# Editing a nanobody against HemY

The target is the bacterial heme biosynthesis protein HemY, possibly a single domain of it: MIKLTENAVKEIKRVIVENNLPEDTGIRIGIKGGGCAGFTYVFDFDNKPGEFDEIFESGGVRVFADRKSLLYIDGTEVDFNTTLMDRGFKFNNPKAEAACGCGTSFSPKQPSFG

The starting nanobody, numbered sequentially along its chain, is: QVQLVESGGGLVQPGGSLRLSCAASGFTLYRYNNYWVRQAPGKGPEWLSHMPAYSSTTKYTDSVKGRFTISRDNAKNTLYLQMNSLKPDDTAVYYCVARDYIMGNNAYWGQGTQVTVSS

A model of the two together, with the target as the first chain:
């Protein structure tokens, strides 16, 4: 499961409301290859779940994550930093063995593969 | 290809005005945190102004508040800095910066445009 902090929920809801996004809008969280530690987090607003997505809710926000990404990011807490120079989402991933200094890429612990 | 290109710099007398432009390609500025940063010779960078991702709010450092105005035209994918009441101390290279909404994974910088305020 992926958990959103109160700060993360506030920011997501602000964007949905201020930008008049559809009422069924949630967030997509995943990974892609790259970054200094091997994987980079992906974050988008979305309302169309994919065939292989897990769908859950945190703080009243729908979260979409594909099952393959969840192998690497399950248990992640998503926070939102509100300081001027560091404004953005922060990912606290218990499965990360190493992270880039920016905190947005990681090398996974040996993941469970199905 | 991701690119930021600044323009509009030049030589201006004290008290004058300039409007800087920053045209983005390869990504949507509105989805990024947008900033103007300047660097004077022999000094560290000074972060002047901010327009957050998915927002029309603006913030300014004290040294430019009331004189400079950041704005963004989403249809043209362009960030602007209107600079009024220019002083010699405003002489610097001005950069536009776009930082990824996800903790600044990708911070894109333009090449910079020179602003010189001299009589």
């Amino acid at each position: 499961m992926i958990k959103l902090t109160e700060n993360a929920v506030k920011e997501i809801k602000r964007v949905i409301v201020e930008n008049n996004l559809p009422e069924d809008t949630g967030i997509r969280i995943g990974i892609k290859g790259g970054g200094c530690a091997g994987f980079t987090y992906v974050f988008d607003f979305d309302n169309k779940p994919g065939e292989f997505d897990e769908i859950f809710e945190s703080g009243g926000v729908r979260v979409f994550a594909d099952r393959k990404s969840l192998l690497y990011i399950d248990g992640t807490e998503v926070d939102f930093n509100t300081t001027l120079m560091d404004r953005g989402f922060k990912f606290n991933n218990p499965k990360a063995e190493a992270a880039c200094g920016c905190g947005t890429s990681f090398s996974p612990k040996q993941p469970s593969f199905g | 290809q991701v690119q930021l290109v600044e323009s509009g710099g030049g030589l201006v007398q004290p008290g004058g005005s300039l409007r800087l432009s920053c045209a983005a390609s390869g990504f949507t500025l509105y989805r990024y945190n947008n900033y103007w940063v300047r660097q004077a010779p022999g000094k560290g960078p000074e972060w002047l102004s901010h327009m957050p991702a998915y927002s029309s709010t603006t913030k300014y450092t004290d040294s430019v508040k009331g004189r400079f105005t950041i704005s963004r035209d989403n249809a043209k994918n362009t960030l602007y800095l209107q600079m009024n009441s220019l002083k010699p101390d405003d002489t610097a290279v001005y950069y536009c910066v776009a930082r990824d909404y996800i903790m600044g994974n990708n911070a894109y910088w333009g090449q910079g445009t020179q602003v010189t305020v001299s009589s």

Every structure and binding outcome here comes from prediction, and none from measurement.

## CDR2, CDR3 and the target's hydrophobic residues

The first design changes binder tyrosine 54 to aspartate and serine 55 to glutamate in CDR2, and isoleucine 102 to leucine in CDR3. Its predicted standing is far below the template, meaning the best design so far, here the starting nanobody.

In the template, Tyr54 rests against target Val15 and Phe45, and Ile102 against target Val42, Phe43 and Phe91. The edited binder has no reliable placement, so its contacts are unknown. Putting a charge against nonpolar side chains is a plausible cost, though simultaneous edits cannot be judged separately.

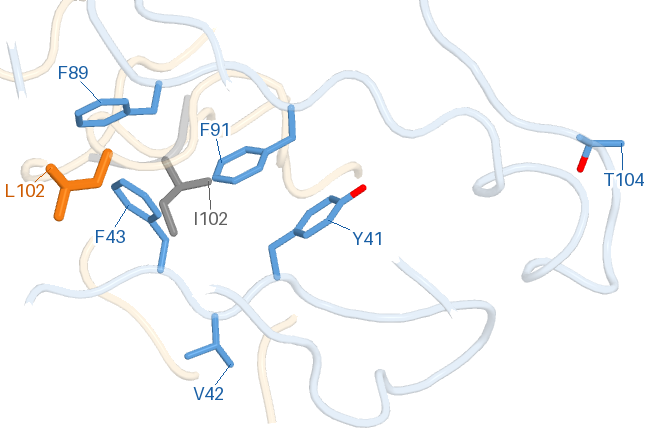
Binder isoleucine 102 to leucine, with the old side chain gray, the new one orange, and target residues including Val42, Phe43 and Phe91 blue. These views use one predicted model apiece and draw its polar contacts as dashes; the text follows the consensus of the predictions, so the two can differ.

Upon changing tyrosine 35 to phenylalanine, serine 55 to tyrosine and tyrosine 101 to phenylalanine, the complex is predicted to form less readily. In the template, Tyr35 of CDR1 hydrogen-bonds to the backbone of target Leu84, and Tyr101 of CDR3 to target Glu11. Phenylalanine keeps each ring but lacks the hydroxyl. That loss, or the added bulk at 55, may matter, but the new complex is too uncertain to tell.

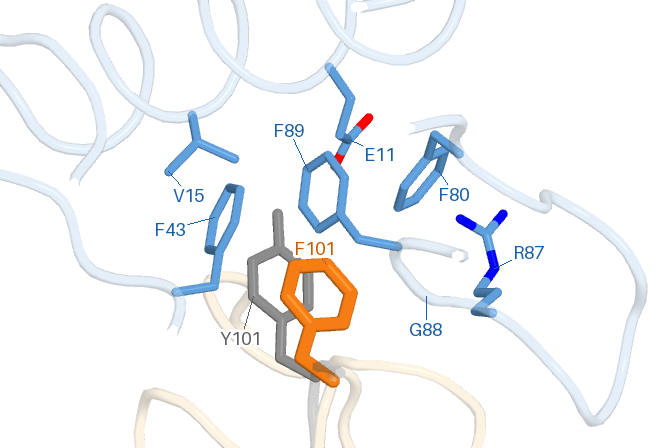
Binder tyrosine 101 to phenylalanine, with target Glu11, Phe80 and Phe89.

With histidine 50 changed to leucine, tyrosine 54 to isoleucine and isoleucine 102 to histidine, the binder is expected to fall far short of the template. His50 in CDR2 ordinarily lies against target Leu84 and Arg87, so every edit alters an existing contact. No dependable pose emerges. A polar histidine at 102 may be a poor partner for the target's valine and phenylalanines.

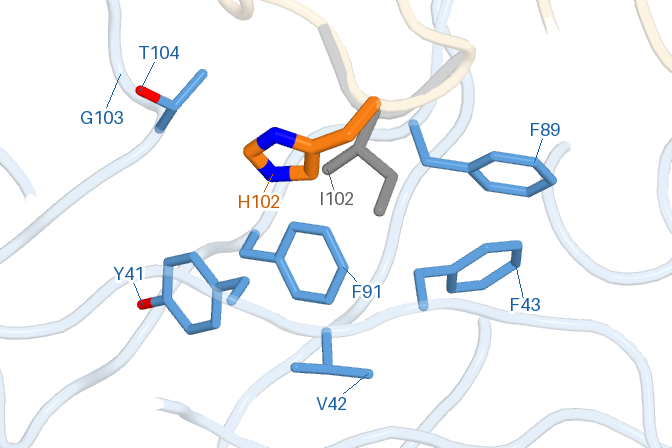
Binder isoleucine 102 to histidine, with target Val42, Phe43 and Phe91.

## CDR1 at the target helix, CDR3 at the target loop

Were the binder to change tyrosine 30 to serine and isoleucine 102 to arginine, the predicted result would be a large loss of binding. The template's Tyr30 both touches and hydrogen-bonds to Asn19 in a target helix. Serine may be too short to do so, while arginine brings a charge to a hydrophobic patch. Both are inferences, since the new pose is unresolved.

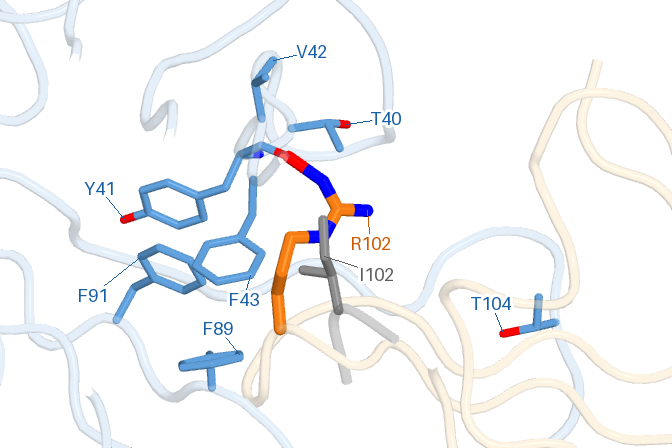
Binder isoleucine 102 to arginine, with target Tyr41, Val42, Phe43 and Phe91.

The next design combines tyrosine 30 to asparagine, serine 55 to tyrosine and arginine 99 to methionine; its computed standing is far below the template. It gives up the ring beside target Asn19, and methionine cannot replace the hydrogen bond from binder Arg99 to the backbone of target Met85. Either loss could help explain why no convincing complex appears.

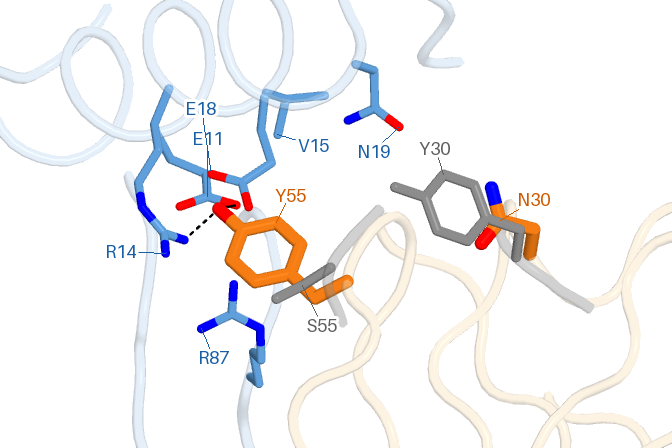
Binder serine 55 to tyrosine and tyrosine 30 to asparagine, with target Arg14, Glu18 and Asn19.

Upon changing arginine 99 to lysine, methionine 103 to isoleucine and alanine 107 to glutamate, all in CDR3, the modelled complex forms more readily. These edits pass into the template.

Lys99 keeps the hydrogen bond to the backbone of target Met85. Ile103, like methionine, pairs backbone to backbone with target Phe89 and touches target Asn81 and Gly88, but it trades target Lys90 for Asp86 and Arg87. Its less flexible side chain may fit this loop better. Binder Glu107 makes no lasting contact, so any contribution from it is unexplained.

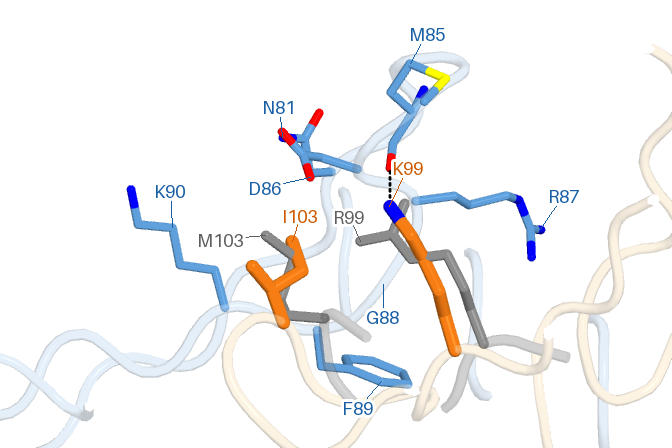
Binder methionine 103 to isoleucine and arginine 99 to lysine, with target Met85, Asp86, Arg87 and Phe89.

With tyrosine 30 changed to arginine, isoleucine 103 to methionine and glycine 104 to proline, the binder is predicted to underperform the template. Arg30 only grazes target Asn19, losing the hydrogen bond. Met103 returns to target Lys90 and leaves Asn81 and Arg87, while Pro104 scarcely reaches the target. Binder His50, Tyr101 and Ile102 also lose some packing, suggesting that the cost is spread across the interface.

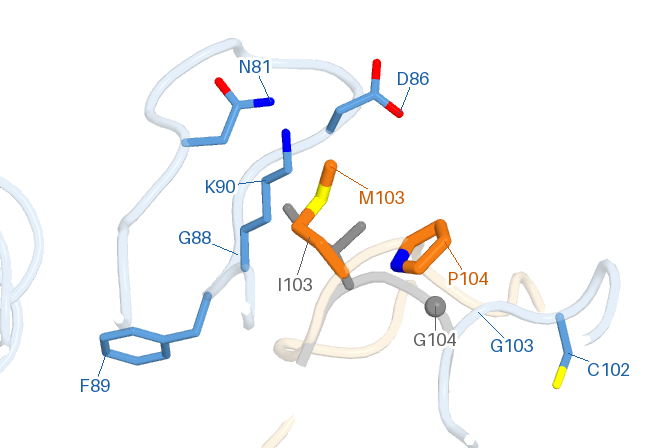
Binder isoleucine 103 to methionine and glycine 104 to proline, with target Asn81, Asp86, Phe89 and Lys90.

## CDR3 along the target's strands

Were the binder to change tyrosine 54 to glutamine, serine 55 to arginine and tyrosine 101 to aspartate, a large loss of binding would be expected. The template's Tyr101 sits among target Phe43, Phe45, Phe80 and Phe89 and hydrogen-bonds to Glu11. Aspartate would put a negative charge near both those rings and that glutamate. This looks unfavorable, although there is no trustworthy pose to confirm it.

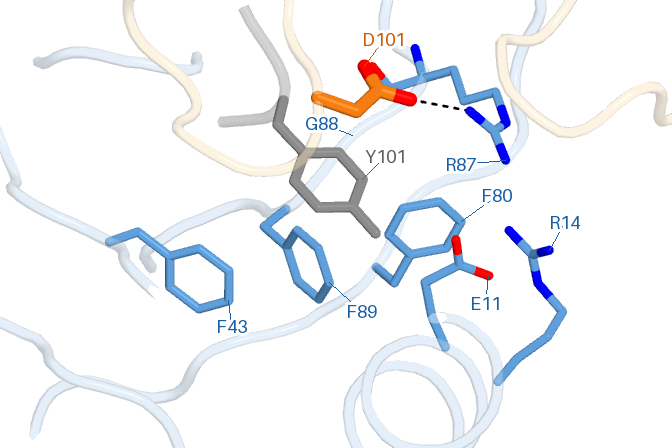
Binder tyrosine 101 to aspartate, with target Glu11, Phe43, Phe80 and Phe89.

Another design joins tyrosine 54 to aspartate, tyrosine 101 to phenylalanine and isoleucine 102 to serine; its predicted standing is far beneath the template. Its position on the target is uncertain. Phenylalanine preserves the ring at 101, but the other edits strip away hydrophobic surface that meets target Val15, Phe45, Phe43 and Phe91, a likely source of trouble.

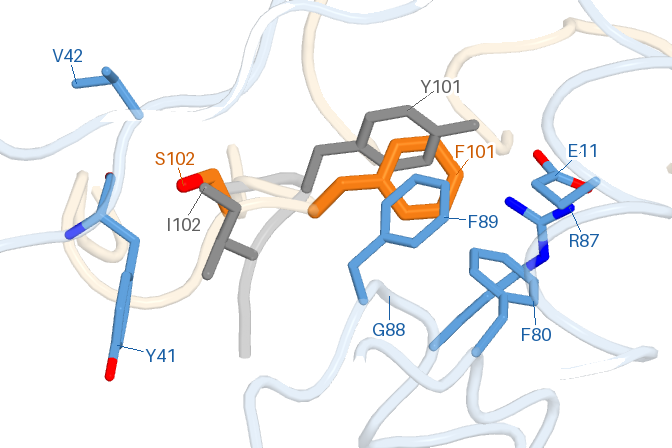
Binder tyrosine 101 to phenylalanine and isoleucine 102 to serine, laid onto the template's pose, with target Glu11, Tyr41, Val42 and Phe89.

Upon changing lysine 99 to valine, tyrosine 101 to leucine and glycine 104 to valine, the complex is predicted to form far less readily. Valine at 99 has no side-chain donor for the backbone of target Met85, and leucine has none for target Glu11. Binder Gly104 has no stable contact, but replacing it might restrict how CDR3 bends. Without a settled pose, these possibilities remain open.

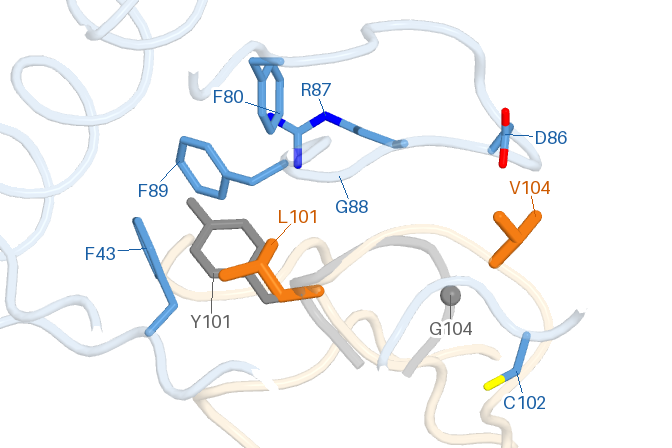
Binder tyrosine 101 to leucine and glycine 104 to valine, with target Phe43, Phe80 and Phe89.

With alanine 53 changed to isoleucine, tyrosine 101 to histidine and glycine 104 to tyrosine, the binder is computed to do much worse than the template. The backbone of binder Ala53 hydrogen-bonds to target Arg14, and a larger side chain might hinder that approach. Histidine also offers the target's phenylalanines a more polar ring. Again, no clear complex is available to inspect.

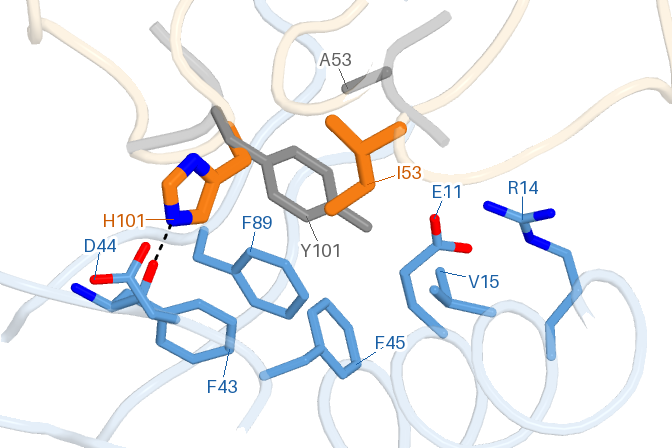
Binder tyrosine 101 to histidine and alanine 53 to isoleucine, with target Glu11, Arg14, Phe43 and Phe45.

Were the binder to change tyrosine 35 to phenylalanine and glycine 104 to aspartate, predicted binding would stay about the same. Neither edit is kept. In this template Tyr35 only brushes target Leu84 and Met85, and Phe35 still brushes Met85, so little seems to be lost. Asp104 gains a salt bridge to target Lys90 without a net benefit, perhaps because pairing charges costs them favorable interactions with water.

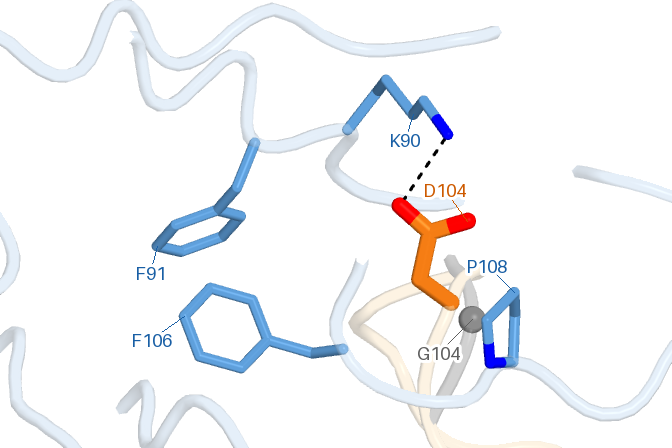
Binder glycine 104 to aspartate, with target Lys90 and Phe91.

The following design carries proline 52 to glutamine, serine 55 to glycine and tyrosine 101 to isoleucine; its computed standing is above the template, which it replaces.

Gln52 stays against target Arg87 and adds a hydrogen bond to target Arg14, while Gly55 hardly meets the helix. Ile101 gives up target Glu11, Phe45 and Phe80 but retains Phe43, Phe89 and the backbone pairing with Phe89. Elsewhere, binder Asn33 gains packing and a hydrogen bond with target Arg87, and binder Tyr35 settles against target Met85. The bond to Glu11 is thus dispensable in this combination, possibly because gains in CDR1 and CDR2 compensate.

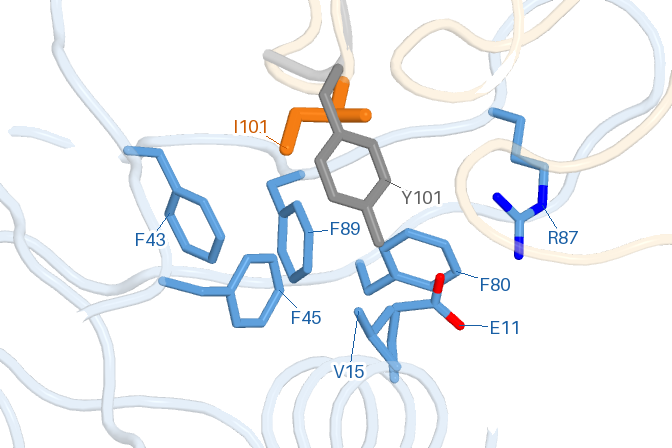
Binder tyrosine 101 to isoleucine, with target Glu11, Phe43, Phe80 and Phe89.

Upon changing isoleucine 101 to tryptophan, glycine 104 to threonine and asparagine 106 to serine, the modelled complex forms much less readily. Trp101 reaches target Phe45 and hydrogen-bonds to the backbone of target Phe43. Binder Thr104 pairs with the backbone of the target's own Thr104, which binder Ser106 skims. Binder Ile102 loses target Val42, possibly through crowding, but the contacts do not explain so large a drop.

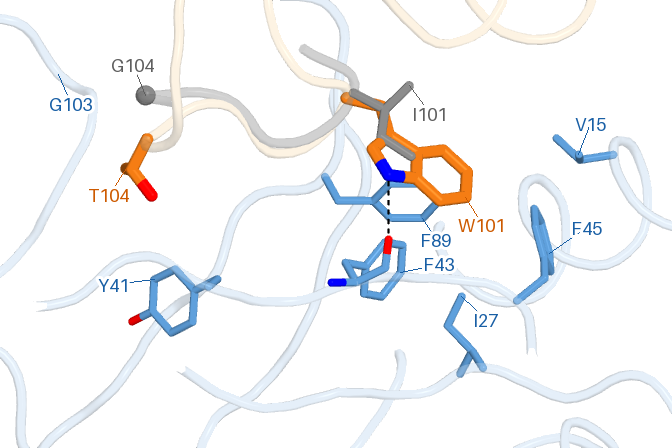
Binder isoleucine 101 to tryptophan and glycine 104 to threonine, with target Tyr41, Phe43, Phe45 and Phe89.

## Around the target's Arg87 loop

With tyrosine 30 changed to lysine, aspartate 100 to arginine and isoleucine 103 to leucine, the binder is predicted to trail the template badly. Binder Asp100 lies just within reach of target Arg87, so reversing its charge may cause repulsion. The other edits remove the ring at target Asn19 and reshape the side chain beside target Asp86 through Phe89. The new arrangement is too doubtful to separate these effects.

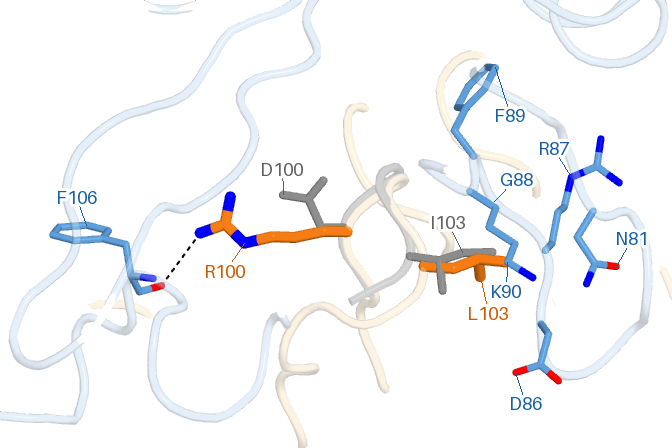
Binder isoleucine 103 to leucine and aspartate 100 to arginine, with target Asp86, Arg87 and Phe89.

Were the binder to change asparagine 33 to isoleucine and isoleucine 102 to valine, the expected result would be an improvement in binding. Both edits enter the template.

Ile33 gives up asparagine's hydrogen bonds to target Arg87 but still leans on that residue, and binder Tyr35 gains a hydrogen bond to the backbone of target Met85. Val102 releases target Val42 while keeping Tyr41, Phe43 and Phe91. Like isoleucine, valine is nonpolar and branches at the beta carbon, next to the backbone. That shape may suit these strands, and none of the other replacements at 102 has it.

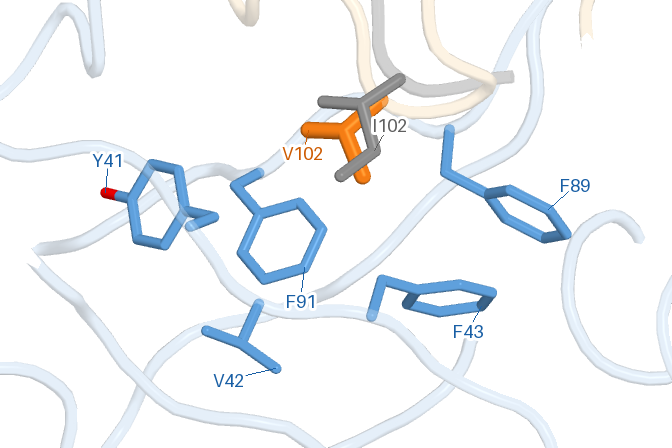
Binder isoleucine 102 to valine, with target Tyr41, Val42, Phe43 and Phe91.

A further design takes lysine 59 to glycine, isoleucine 103 to valine and asparagine 106 to threonine; its predicted standing is far below the template. Lys59 in CDR2 lies along target Leu84 and hydrogen-bonds to the backbone of Thr82, and glycine preserves almost none of this. Val103 exchanges target Arg87 for Lys90, and Thr106 loses a faint contact with target Ser105. Binder Tyr30 also loses its packing against target Asn19, and Tyr35 its hold on target Met85, suggesting a general loosening.

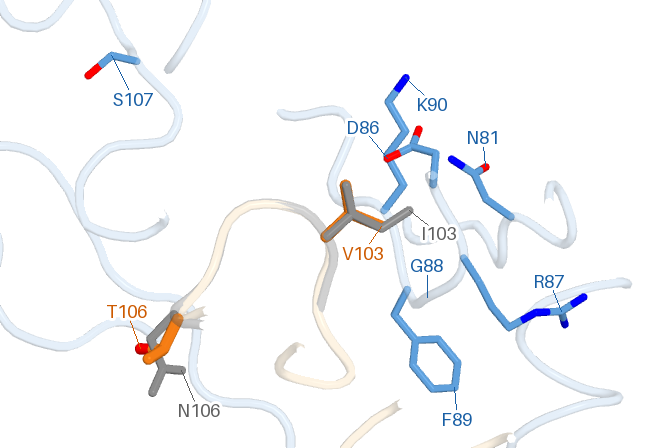
Binder isoleucine 103 to valine and asparagine 106 to threonine, with target Asp86, Arg87, Phe89 and Lys90.

Upon changing isoleucine 33 to phenylalanine and tyrosine 35 to leucine, the complex is computed to form far less readily. Phe33 reaches beyond target Arg87 to Phe80 and Gly88, but Leu35 loses tyrosine's hydrogen bonds to the backbones of target Met85 and Arg87. The binder shifts: its His50 and Lys59 lose their bonds to the target backbone, and Lys59 ends up near the like charge of target Arg87. A larger ring beside a missing anchor may unseat the binder.

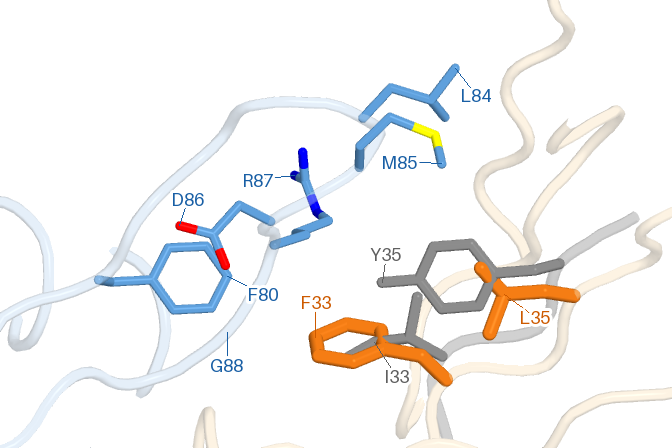
Binder isoleucine 33 to phenylalanine and tyrosine 35 to leucine, with target Phe80, Met85 and Arg87.

With isoleucine 33 changed to leucine, glycine 55 to alanine and isoleucine 103 to proline, the binder is expected to underperform the template by a wide margin. No credible pose results. Proline lacks a backbone amide hydrogen and constrains the chain, so it could disrupt the pairing of binder residue 103 with target Phe89. The other edits may contribute too.

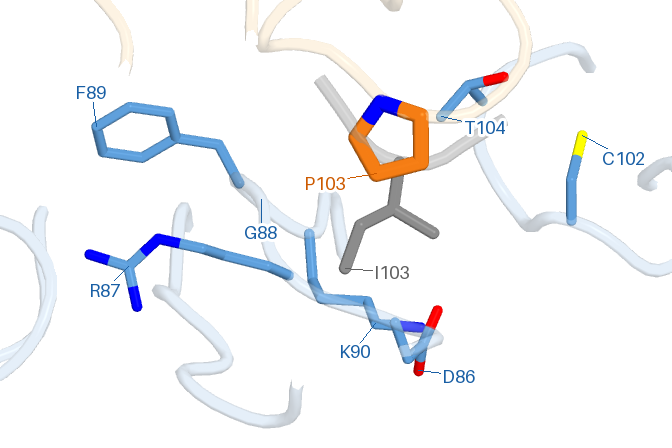
Binder isoleucine 103 to proline, with target Asp86, Arg87, Gly88 and Phe89.

## The whole interface

The best design overall is the template that introduces Ile33 and Val102, and it is predicted to bind far better than the start. It also carries Gln52, Gly55, Lys99, Ile101, Ile103 and Glu107.

Its sequence is: QVQLVESGGGLVQPGGSLRLSCAASGFTLYRYINYWVRQAPGKGPEWLSHMQAYGSTTKYTDSVKGRFTISRDNAKNTLYLQMNSLKPDDTAVYYCVAKDIVIGNNEYWGQGTQVTVSS

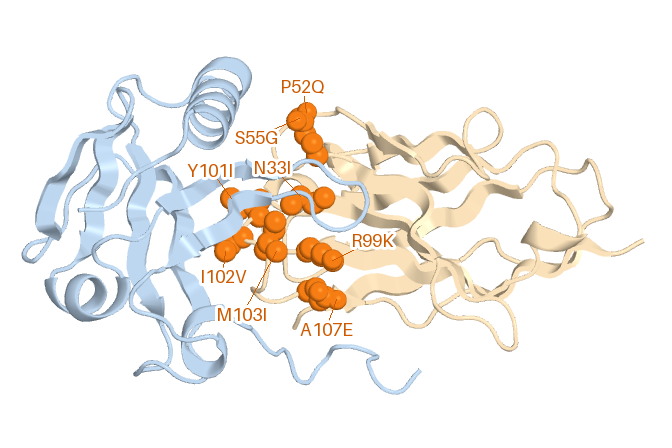
The whole final complex, with the target pale blue, the binder pale orange and side chains that differ from the start as orange spheres.

The predictions favor a CDR3 that pairs its backbone with target Phe89 at binder positions 101 and 103 and presents nonpolar, beta-branched side chains. Ile101 meets target Phe43 and Phe89, Val102 meets target Tyr41, Phe43 and Phe91, and Ile103 covers target Asp86 through Phe89.

Along the target loop from Thr82 to Arg87, they favor side chains that can hydrogen-bond to its backbone: binder Tyr35, His50, Lys59 and Lys99, the last also forming a salt bridge with target Asp86. Binder Ile33, Trp47 and Gln52 add packing there. At the helix, they favor keeping binder Tyr30 against target Asn19 and Tyr54 against target Val15 and nearby Phe45, with glycine or serine at 55.

Because the edits come in groups, the warnings are tentative. The predictions disfavor designs with charged or polar residues at binder position 102, aspartate or tryptophan at 101, proline at 103, or no side-chain hydrogen-bond donor at 59 or 99. Designs with leucine at 33, 101, 102 or 103 also fare poorly, suggesting that side-chain shape matters here as well as hydrophobicity.